# Side-chain changes in a minibinder against XisI

The target is the XisI protein from Bacteroidota.

Target sequence: MDKITQYQQIILALLQEYAAIKKTLTPGITSQLLIDRENHHYQLLSIGWHNNRFTYTIAFHFDIIDGKIWIQQNNTDALIADELVEKGVSREDIVLGFVPEKAREYSGYGMG

Starting binder sequence: MTLEELLEKLEEQFEENGTVAFAEADEELAEFGFEGFNIADVAGSRREKFEAMLRIVAVYIASQ

Modelled complex:
């Protein structure tokens, strides 16, 4: 299995795990898995009404760009970069996309 | 408030309490253009994550 296919499978498994957890935790809020396999864009959304409040939030957004996983957004309490490492992703292949490129050396992960 | 003043505030809170509420700090940083910044996903211990965030923001300020 090539690295990109391995990373895709890791991302999909991780997003499915979080989607299942959220389904059991908050009534009225559902999760949507939005997947572009060809261009490697992977999102988990939370959407719905709970306690008279409408939620519409991107919980996670991952891209695969040049064989590396970019974490573009994480609106959860999960340490998602650590979870990717635990699942077999090399630290050099993780990029915190929300960190400015000039400062990315201080993130503890890859440069992009 | 300026971004430099925000950093001073957060550093003072960390010195007093041994930590900072990262989700609140992330929200404050978003007002200065760091949309979606997640301090907790930076590598290391809580102190290391916080210190890295200070360094990251300082590099950003210097590049303006």
């Amino acid at each position: 299995m090539d690295k990109i296919t391995q990373y895709q499978q890791i991302i999909l498994a991780l997003l499915q795990e979080y989607a299942a957890i959220k389904k059991t935790l908050t009534p009225g809020i559902t999760s949507q898995l939005l997947i572009d396999r060809e261009n490697h864009h992977y999102q988990l959304l939370s959407i719905g009404w709970h306690n008279n409040r409408f939620t519409y939030t991107i919980a996670f957004h991952f891209d695969i760009i040049d064989g590396k996983i970019w974490i573009q957004q994480n609106n959860t309490d999960a340490l998602i970069a650590d979870e990717l490492v635990e699942k077999g992703v090399s630290r050099e292949d993780i990029v915190l996309g929300f960190v400015p490129e000039k400062a990315r050396e201080y993130s503890g992960y890859g440069m992009g | 408030m300026t971004l430099e003043e925000l950093l001073e505030k957060l550093e003072e809170q960390f010195e007093e309490n041994g930590t900072v509420a990262f989700a609140e700090a992330d929200e404050e940083l978003a007002e200065f253009g760091f949309e979606g910044f997640n301090i907790a996903d930076v590598a290391g211990s809580r102190r290391e994550k916080f210190e890295a965030m200070l360094r990251i923001v300082a590099v950003y300020i210097a590049s303006q």

Nothing here has been measured: every structure and every effect on binding is a computed prediction.

## 1. A40E

For A40E, the predicted outcome is a loss of affinity. The binder's Ala40 sits in a loop and only grazes Leu79 of the target. With glutamate there, the binder can no longer be placed on the target with confidence. A longer, charged side chain may be a poor neighbour for that leucine, but there is no reliable structure to confirm it. The starting design remains the current lead.

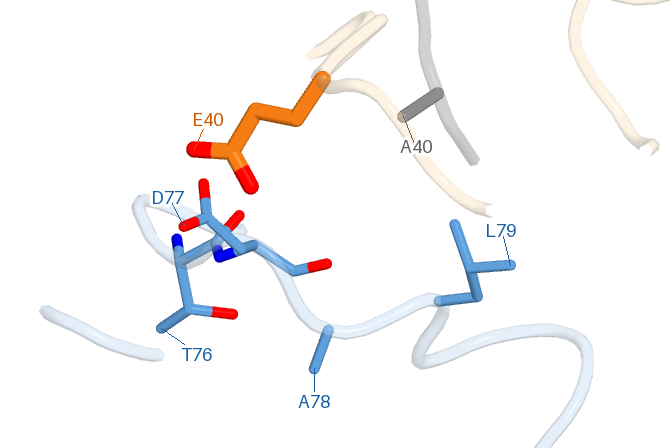
The A40E site overlaid on the earlier pose, with the old side chain in gray, the new one in orange, and target residues Thr76, Asp77, Ala78 and Leu79 in blue. Here and below, any dashes link polar atoms that lie close in one sampled model; the description keeps to bonds found in a majority of the models.

## 2. A43S

There is reason to expect that A43S makes binding to the target much weaker. Ala43, a binder loop residue, forms a backbone-to-backbone hydrogen bond with the target's Ser107 and rests against its Gly108 and Tyr109. The serine mutant has no dependable docked arrangement. Where two backbones approach this closely, even an added hydroxyl may lack room or a polar partner. Alanine stays.

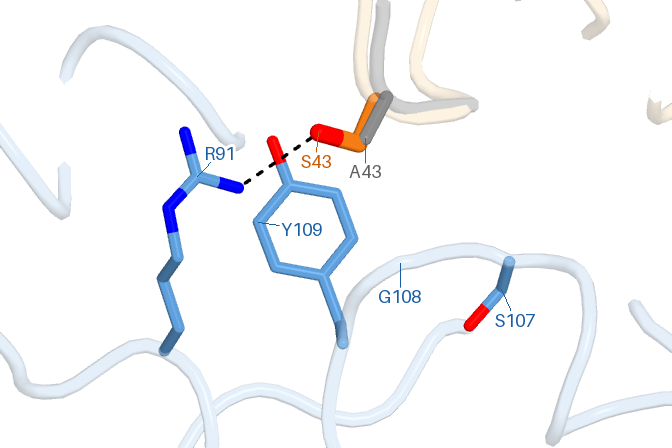
A43S beside target residues Arg91, Ser107, Gly108 and Tyr109.

## 3. F50I

The F50I mutant, modelled in complex with the target, is seemingly a much stronger binder. Position 50 lies in the binder's third helix, and neither phenylalanine nor isoleucine makes lasting contact with the target, so the contacts do not explain the gain. One possibility is that the smaller aliphatic side chain suits the binder's own fold better. This mutant becomes the current lead.

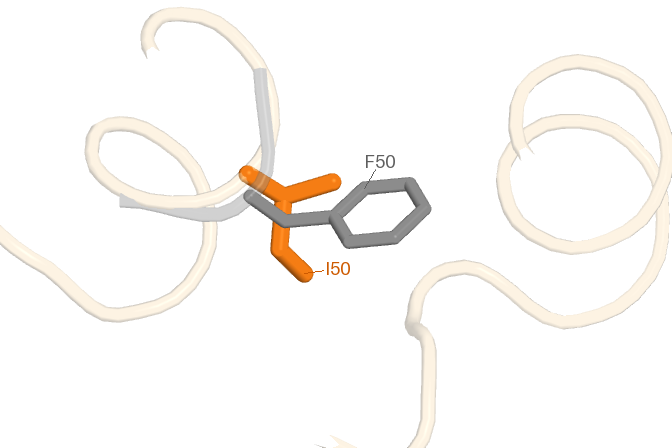
F50I in the binder, with no target residue near enough to be drawn.

## 4. A40I

The thing to know about A40I is that it is predicted to weaken the interaction with the target. Where alanine only brushes the target's Leu79, isoleucine presses against both Asp77 and Leu79. Nearby, the binder's Asp41 picks up contact with target Leu96, while its Asn38 loses contact with target Phe98. The added bulk may shift the loop, and extra contact need not mean a better fit. The current lead keeps Ala40.

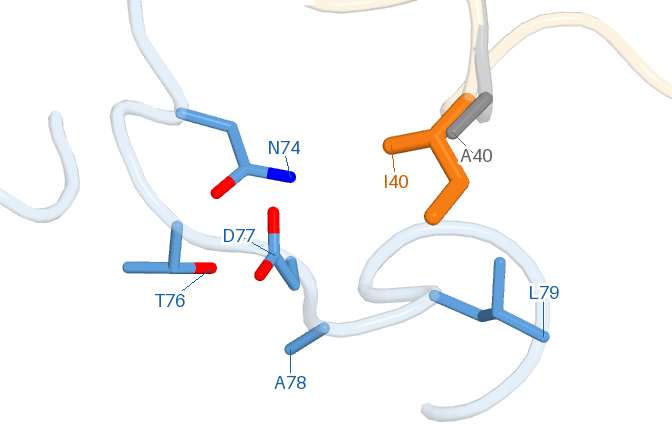
A40I with target residues Asn74, Thr76, Asp77, Ala78 and Leu79.

## 5. F34I

Predicted binding with F34I worsens sharply. The binder's loop residue Phe34 lies against Pro100 of the target, whereas isoleucine finds no consistent partner. A contact gained between binder Val59 and target Lys102 does not make up the difference. Aromatic faces pair well with proline rings, and isoleucine probably lacks the reach and flat surface to do the same. The mutation is dropped.

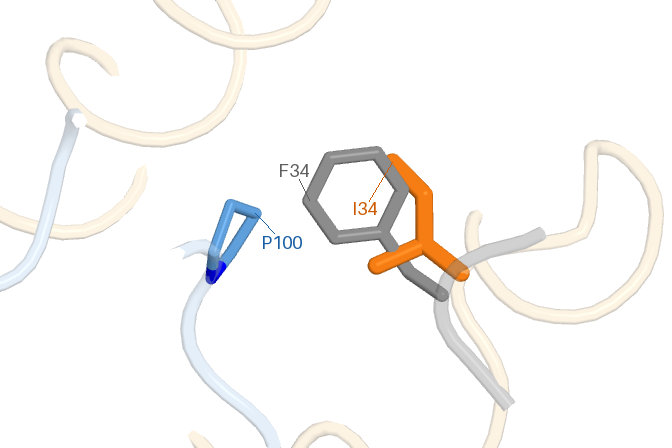
F34I next to the target's Pro100.

## 6. F37I

With F37I introduced, the computed affinity of the binder for the target falls steeply. Phe37, in the binder's loop, sits against a hydrophobic patch formed by the target's Phe98 and Val99. The isoleucine mutant yields no trustworthy complex. Since both side chains are nonpolar, the patch seems to need the size or shape of the ring as well as its hydrophobicity. Phe37 is retained.

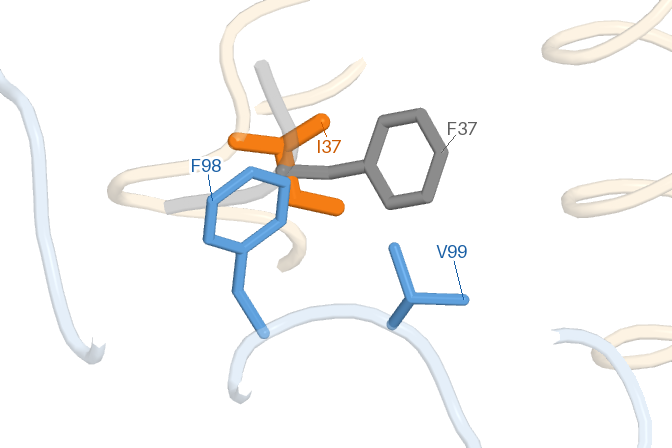
F37I with target residues Phe98 and Val99.

## 7. V42H

For V42H, the predicted outcome is a large loss of affinity. The binder's Val42 is a loop residue that leans on Ser107 of the target. With histidine, the placement of the binder becomes uncertain. A rigid, polar imidazole may fit badly in a space that accepts an aliphatic group. The current lead is unchanged.

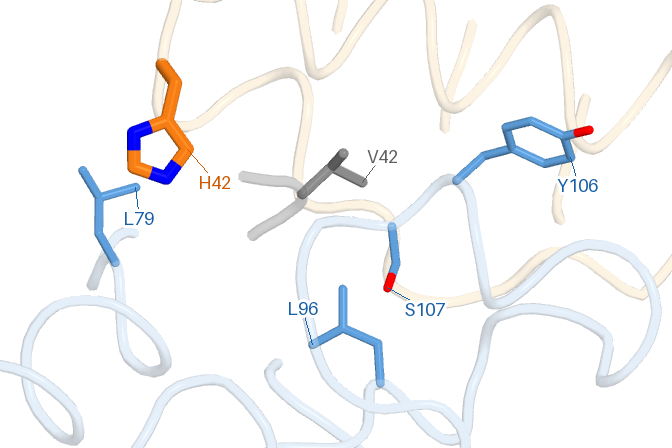
V42H overlaid on the earlier pose, among target residues Leu79, Leu96, Tyr106 and Ser107.

## 8. F37T

There is reason to expect that F37T makes binding much weaker. Threonine still touches the target's Phe98 but no longer reaches Val99. The binder's Asn38 moves its hydrogen bond from the backbone of target Asn74 to that of Thr76 and loses contact with Phe98, while binder Ile56 parts from target Tyr106. These knock-on changes suggest that the phenyl ring both covers the patch and helps seat the rest of the interface. Phenylalanine stays.

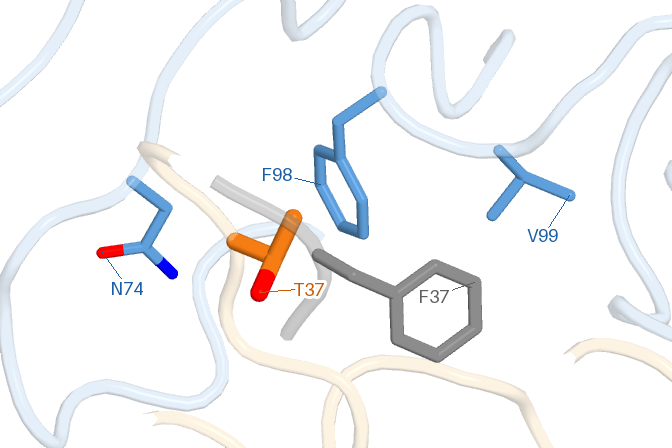
F37T with target residues Asn74, Phe98 and Val99.

## 9. A43T

Modelled with the target, the A43T mutant appears to be a far weaker binder. Alanine's close fit along target Ser107, Gly108 and Tyr109 gives way to a complex too uncertain to interpret. Threonine carries a hydroxyl, as serine does, and also branches right beside the backbone, which could obstruct the hydrogen bond between the main chains. The mutation is not kept.

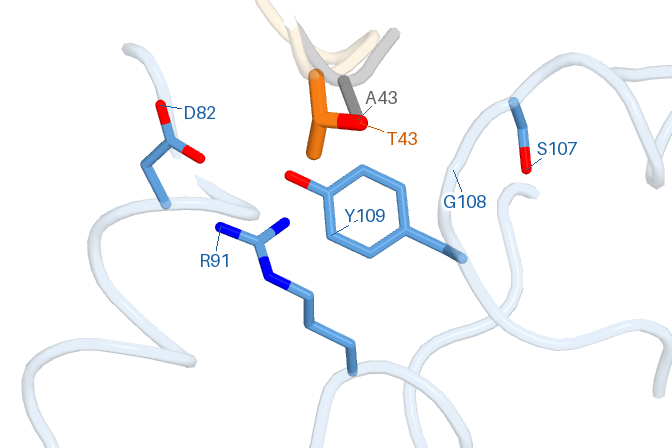
A43T with target residues Asp82, Arg91, Ser107, Gly108 and Tyr109.

## 10. A43I

The thing to know about A43I is that it greatly weakens the modelled interaction. Again, no credible binding mode replaces the one in which alanine nestles against the target's Gly108 and Tyr109. Isoleucine has no hydroxyl, so polarity cannot be the whole problem at this position. What serine, threonine and isoleucine share is that they are larger than alanine, making lack of space the simplest inference. The current lead keeps Ala43.

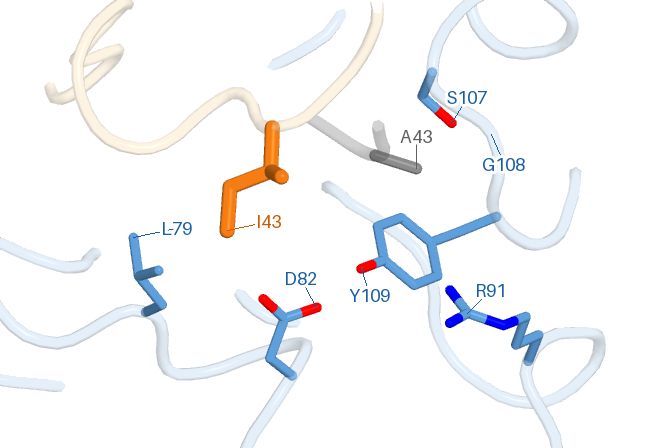
A43I overlaid on the earlier pose, near target residues including Leu79, Ser107, Gly108 and Tyr109.

## 11. V42L

Predicted binding with V42L improves. Leucine rests on the target's Ser107 just as valine does, and the binder's Asn38 loses its hydrogen bond to the backbone of target Asn74, so the contacts offer no clear reason for the gain. A longer aliphatic chain may fill the space more snugly. If so, histidine's difficulty is more likely shape or polarity than size alone. V42L joins F50I in the current lead.

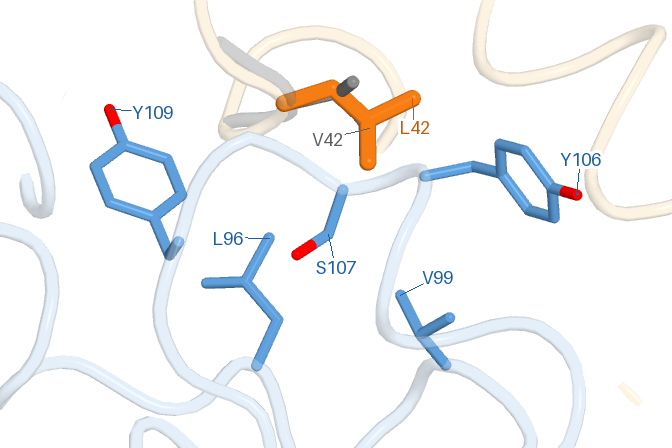
V42L among target residues Leu96, Val99, Tyr106, Ser107 and Tyr109.

## 12. V59L

With V59L introduced, the expected affinity falls a long way. Val59, on the binder's third helix, touches the target's Ala103 and Tyr106, and leucine keeps the same partners. The differences appear in the binder's loop: Asn38 regains its hydrogen bond to the backbone of target Asn74, while Asp41 gains contact with target Phe98 but loses its bond to the backbone of Ile80. Extra length on the helix may alter how the whole binder sits. Valine is retained.

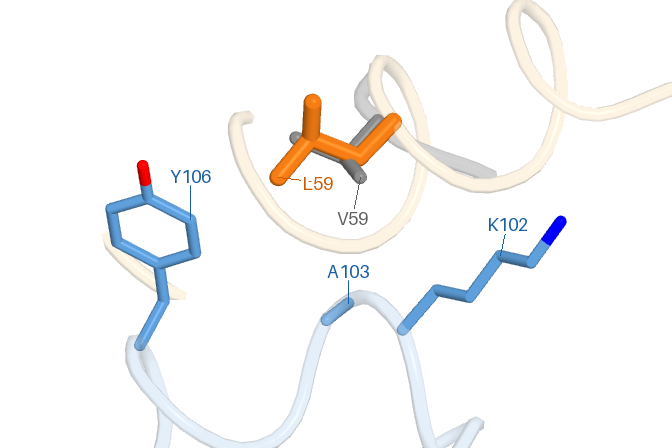
V59L facing target residues Lys102, Ala103 and Tyr106.

## 13. D41E

For D41E, the predicted outcome is a gain of affinity. In the current lead, the binder's loop residue Asp41 touches the target's Asn74 and hydrogen-bonds to it and to the backbone of Ile80. Glutamate keeps those bonds, adds a bond to the backbone of target Ala81, and lies against Leu79, Ile80 and Phe98 instead of Asn74. Binder Asn38 also recovers its bond to the backbone of target Asn74.

The target's Ile80 and Ala81 begin a helix, where exposed backbone NH groups typically welcome a carboxylate. The extra methylene plausibly improves the reach to this site while adding nonpolar surface. D41E is carried forward with F50I and V42L.

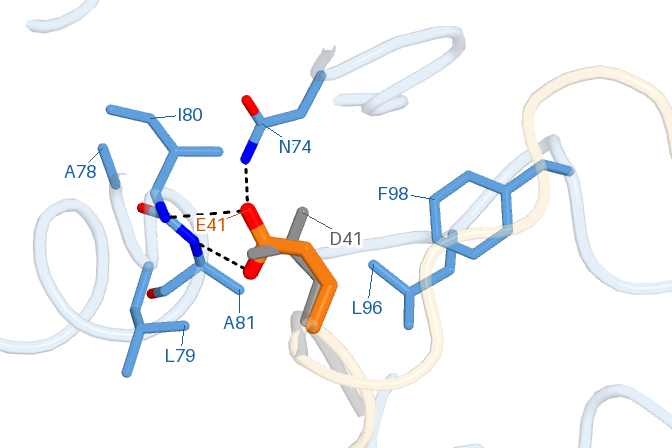
D41E among target residues including Asn74, Leu79, Ile80, Ala81 and Phe98.

## 14. N38D

There is reason to expect that N38D makes binding far weaker. In the binder's loop, Asn38 hydrogen-bonds to the backbone of target Asn74 and lies against Phe98. Aspartate holds no stable contact, and the binder adopts a different pose. Although similar in size, aspartate cannot donate a side-chain hydrogen bond, and its charge is probably costly to bury beside an aromatic ring. The mutation is dropped.

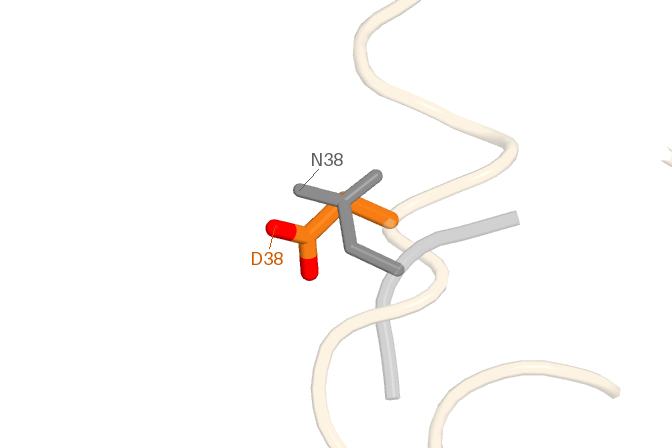
N38D with the previous binder overlaid on the new pose, and no target residue near enough to be drawn.

## 15. N38L

The N38L mutant, modelled in complex with the target, is seemingly little different as a binder. Leucine cannot make asparagine's hydrogen bond, but it fits against the target's Asn74 and Phe98. Nonpolar contact appears to compensate, which suggests that aspartate's trouble comes more from its charge than from the missing bond. With no clear gain, the current lead keeps Asn38.

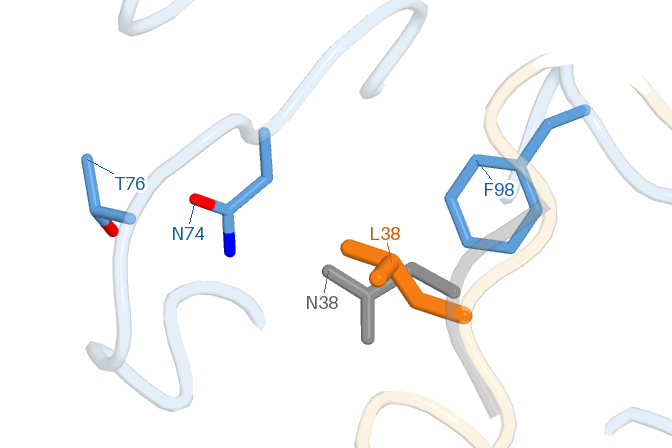
N38L with target residues Asn74, Thr76 and Phe98.

## 16. Y60F

The thing to know about Y60F is that it leaves the predicted interaction essentially alone. In the current lead, Tyr60 on the third helix rests against the target's Pro100, and phenylalanine does likewise. The ring appears to supply the contact, with little help from the hydroxyl. Tyrosine stays in place.

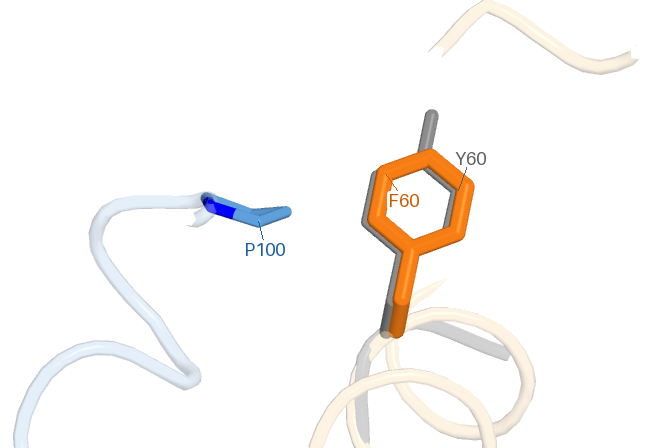
Y60F next to the target's Pro100.

## 17. F37E

Computed binding with F37E worsens greatly. Without the binder's ring against target Phe98 and Val99, no well-defined complex emerges. Glutamate would bring a charge to a nonpolar patch, but isoleucine and threonine also fare badly here, so loss of the large aromatic surface is the likeliest common cause. The current lead stands.

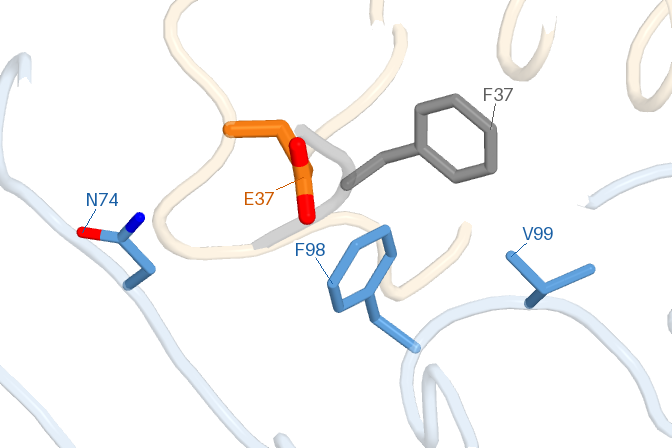
F37E overlaid on the earlier pose, with target residues Asn74, Phe98 and Val99.

## 18. I56N

With I56N introduced, the predicted affinity drops sharply. Ile56 projects from the binder's third helix onto the target's Val99, Ala103 and Tyr106, and the asparagine mutant cannot be positioned reliably. An amide in this hydrophobic setting would probably shed water without finding new hydrogen-bond partners. Isoleucine is retained.

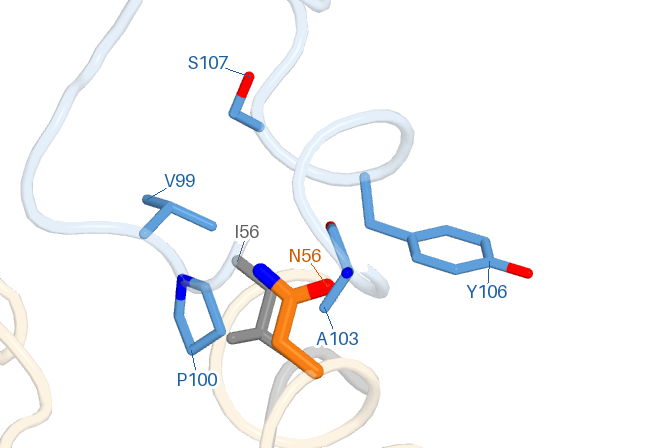
I56N overlaid on the earlier pose, with target residues Val99, Pro100, Ala103, Tyr106 and Ser107.

## 19. G36D

For G36D, the predicted outcome is a large loss of affinity. The binder's Gly36 only skims the target's Phe98, and aspartate only skims its Pro100, so the contacts say little about the cause. Glycine can adopt backbone angles that other residues disfavor, and the loop may rely on this to position the neighbouring Phe37. The added charge could also contribute. The mutation is not kept.

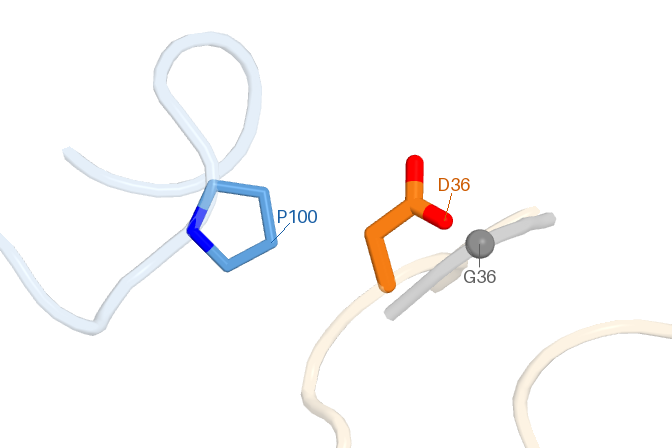
G36D near the target's Pro100, with the previous binder overlaid on the new pose.

## The final design

The best design overall carries F50I, V42L and D41E. It is predicted to bind much more strongly than the starting design, and its interface is modelled with confidence.

Final binder sequence: MTLEELLEKLEEQFEENGTVAFAEADEELAEFGFEGFNIAELAGSRREKIEAMLRIVAVYIASQ

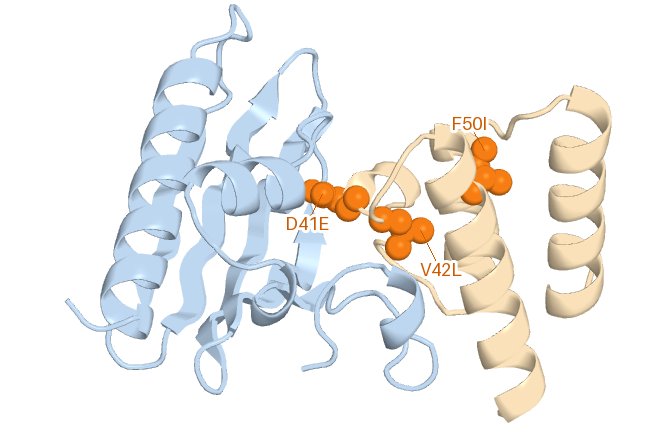
The whole final complex, with the target in pale blue, the binder in pale orange, and the side chains changed by D41E, V42L and F50I as orange spheres.

## What this target wants from a binder

The predictions favor a binder that uses a loop and its third helix to cover the target's largely nonpolar surface at Phe98, Val99, Pro100, Ala103 and Tyr106. In the binder's loop, that means aromatic rings at positions 34 and 37. On the helix, it means a hydrophobic Ile56, a compact Val59, and either tyrosine or phenylalanine at 60. Binder Arg55 also touches target Tyr106, though no mutant tests its importance. Away from the interface, isoleucine is strongly preferred to phenylalanine at binder position 50.

The favored polar anchors are the binder's Glu41, which reaches target Asn74 and the backbone of Ile80 and Ala81, and its Ala43, whose backbone pairs with that of target Ser107. Between them, leucine is the best of the residues tried at 42. Binder position 38 accepts either asparagine or leucine.

In the binder, the predictions argue against enlarging Ala40 or Ala43, lengthening Val59, and giving up the rings at 34 and 37. They also disfavor histidine at 42, asparagine at 56, and acidic residues at 36, 37, 38 and 40. Among the loop positions tested with a negative charge, only 41 is predicted to suit one, probably because the target offers hydrogen-bond donors to receive it.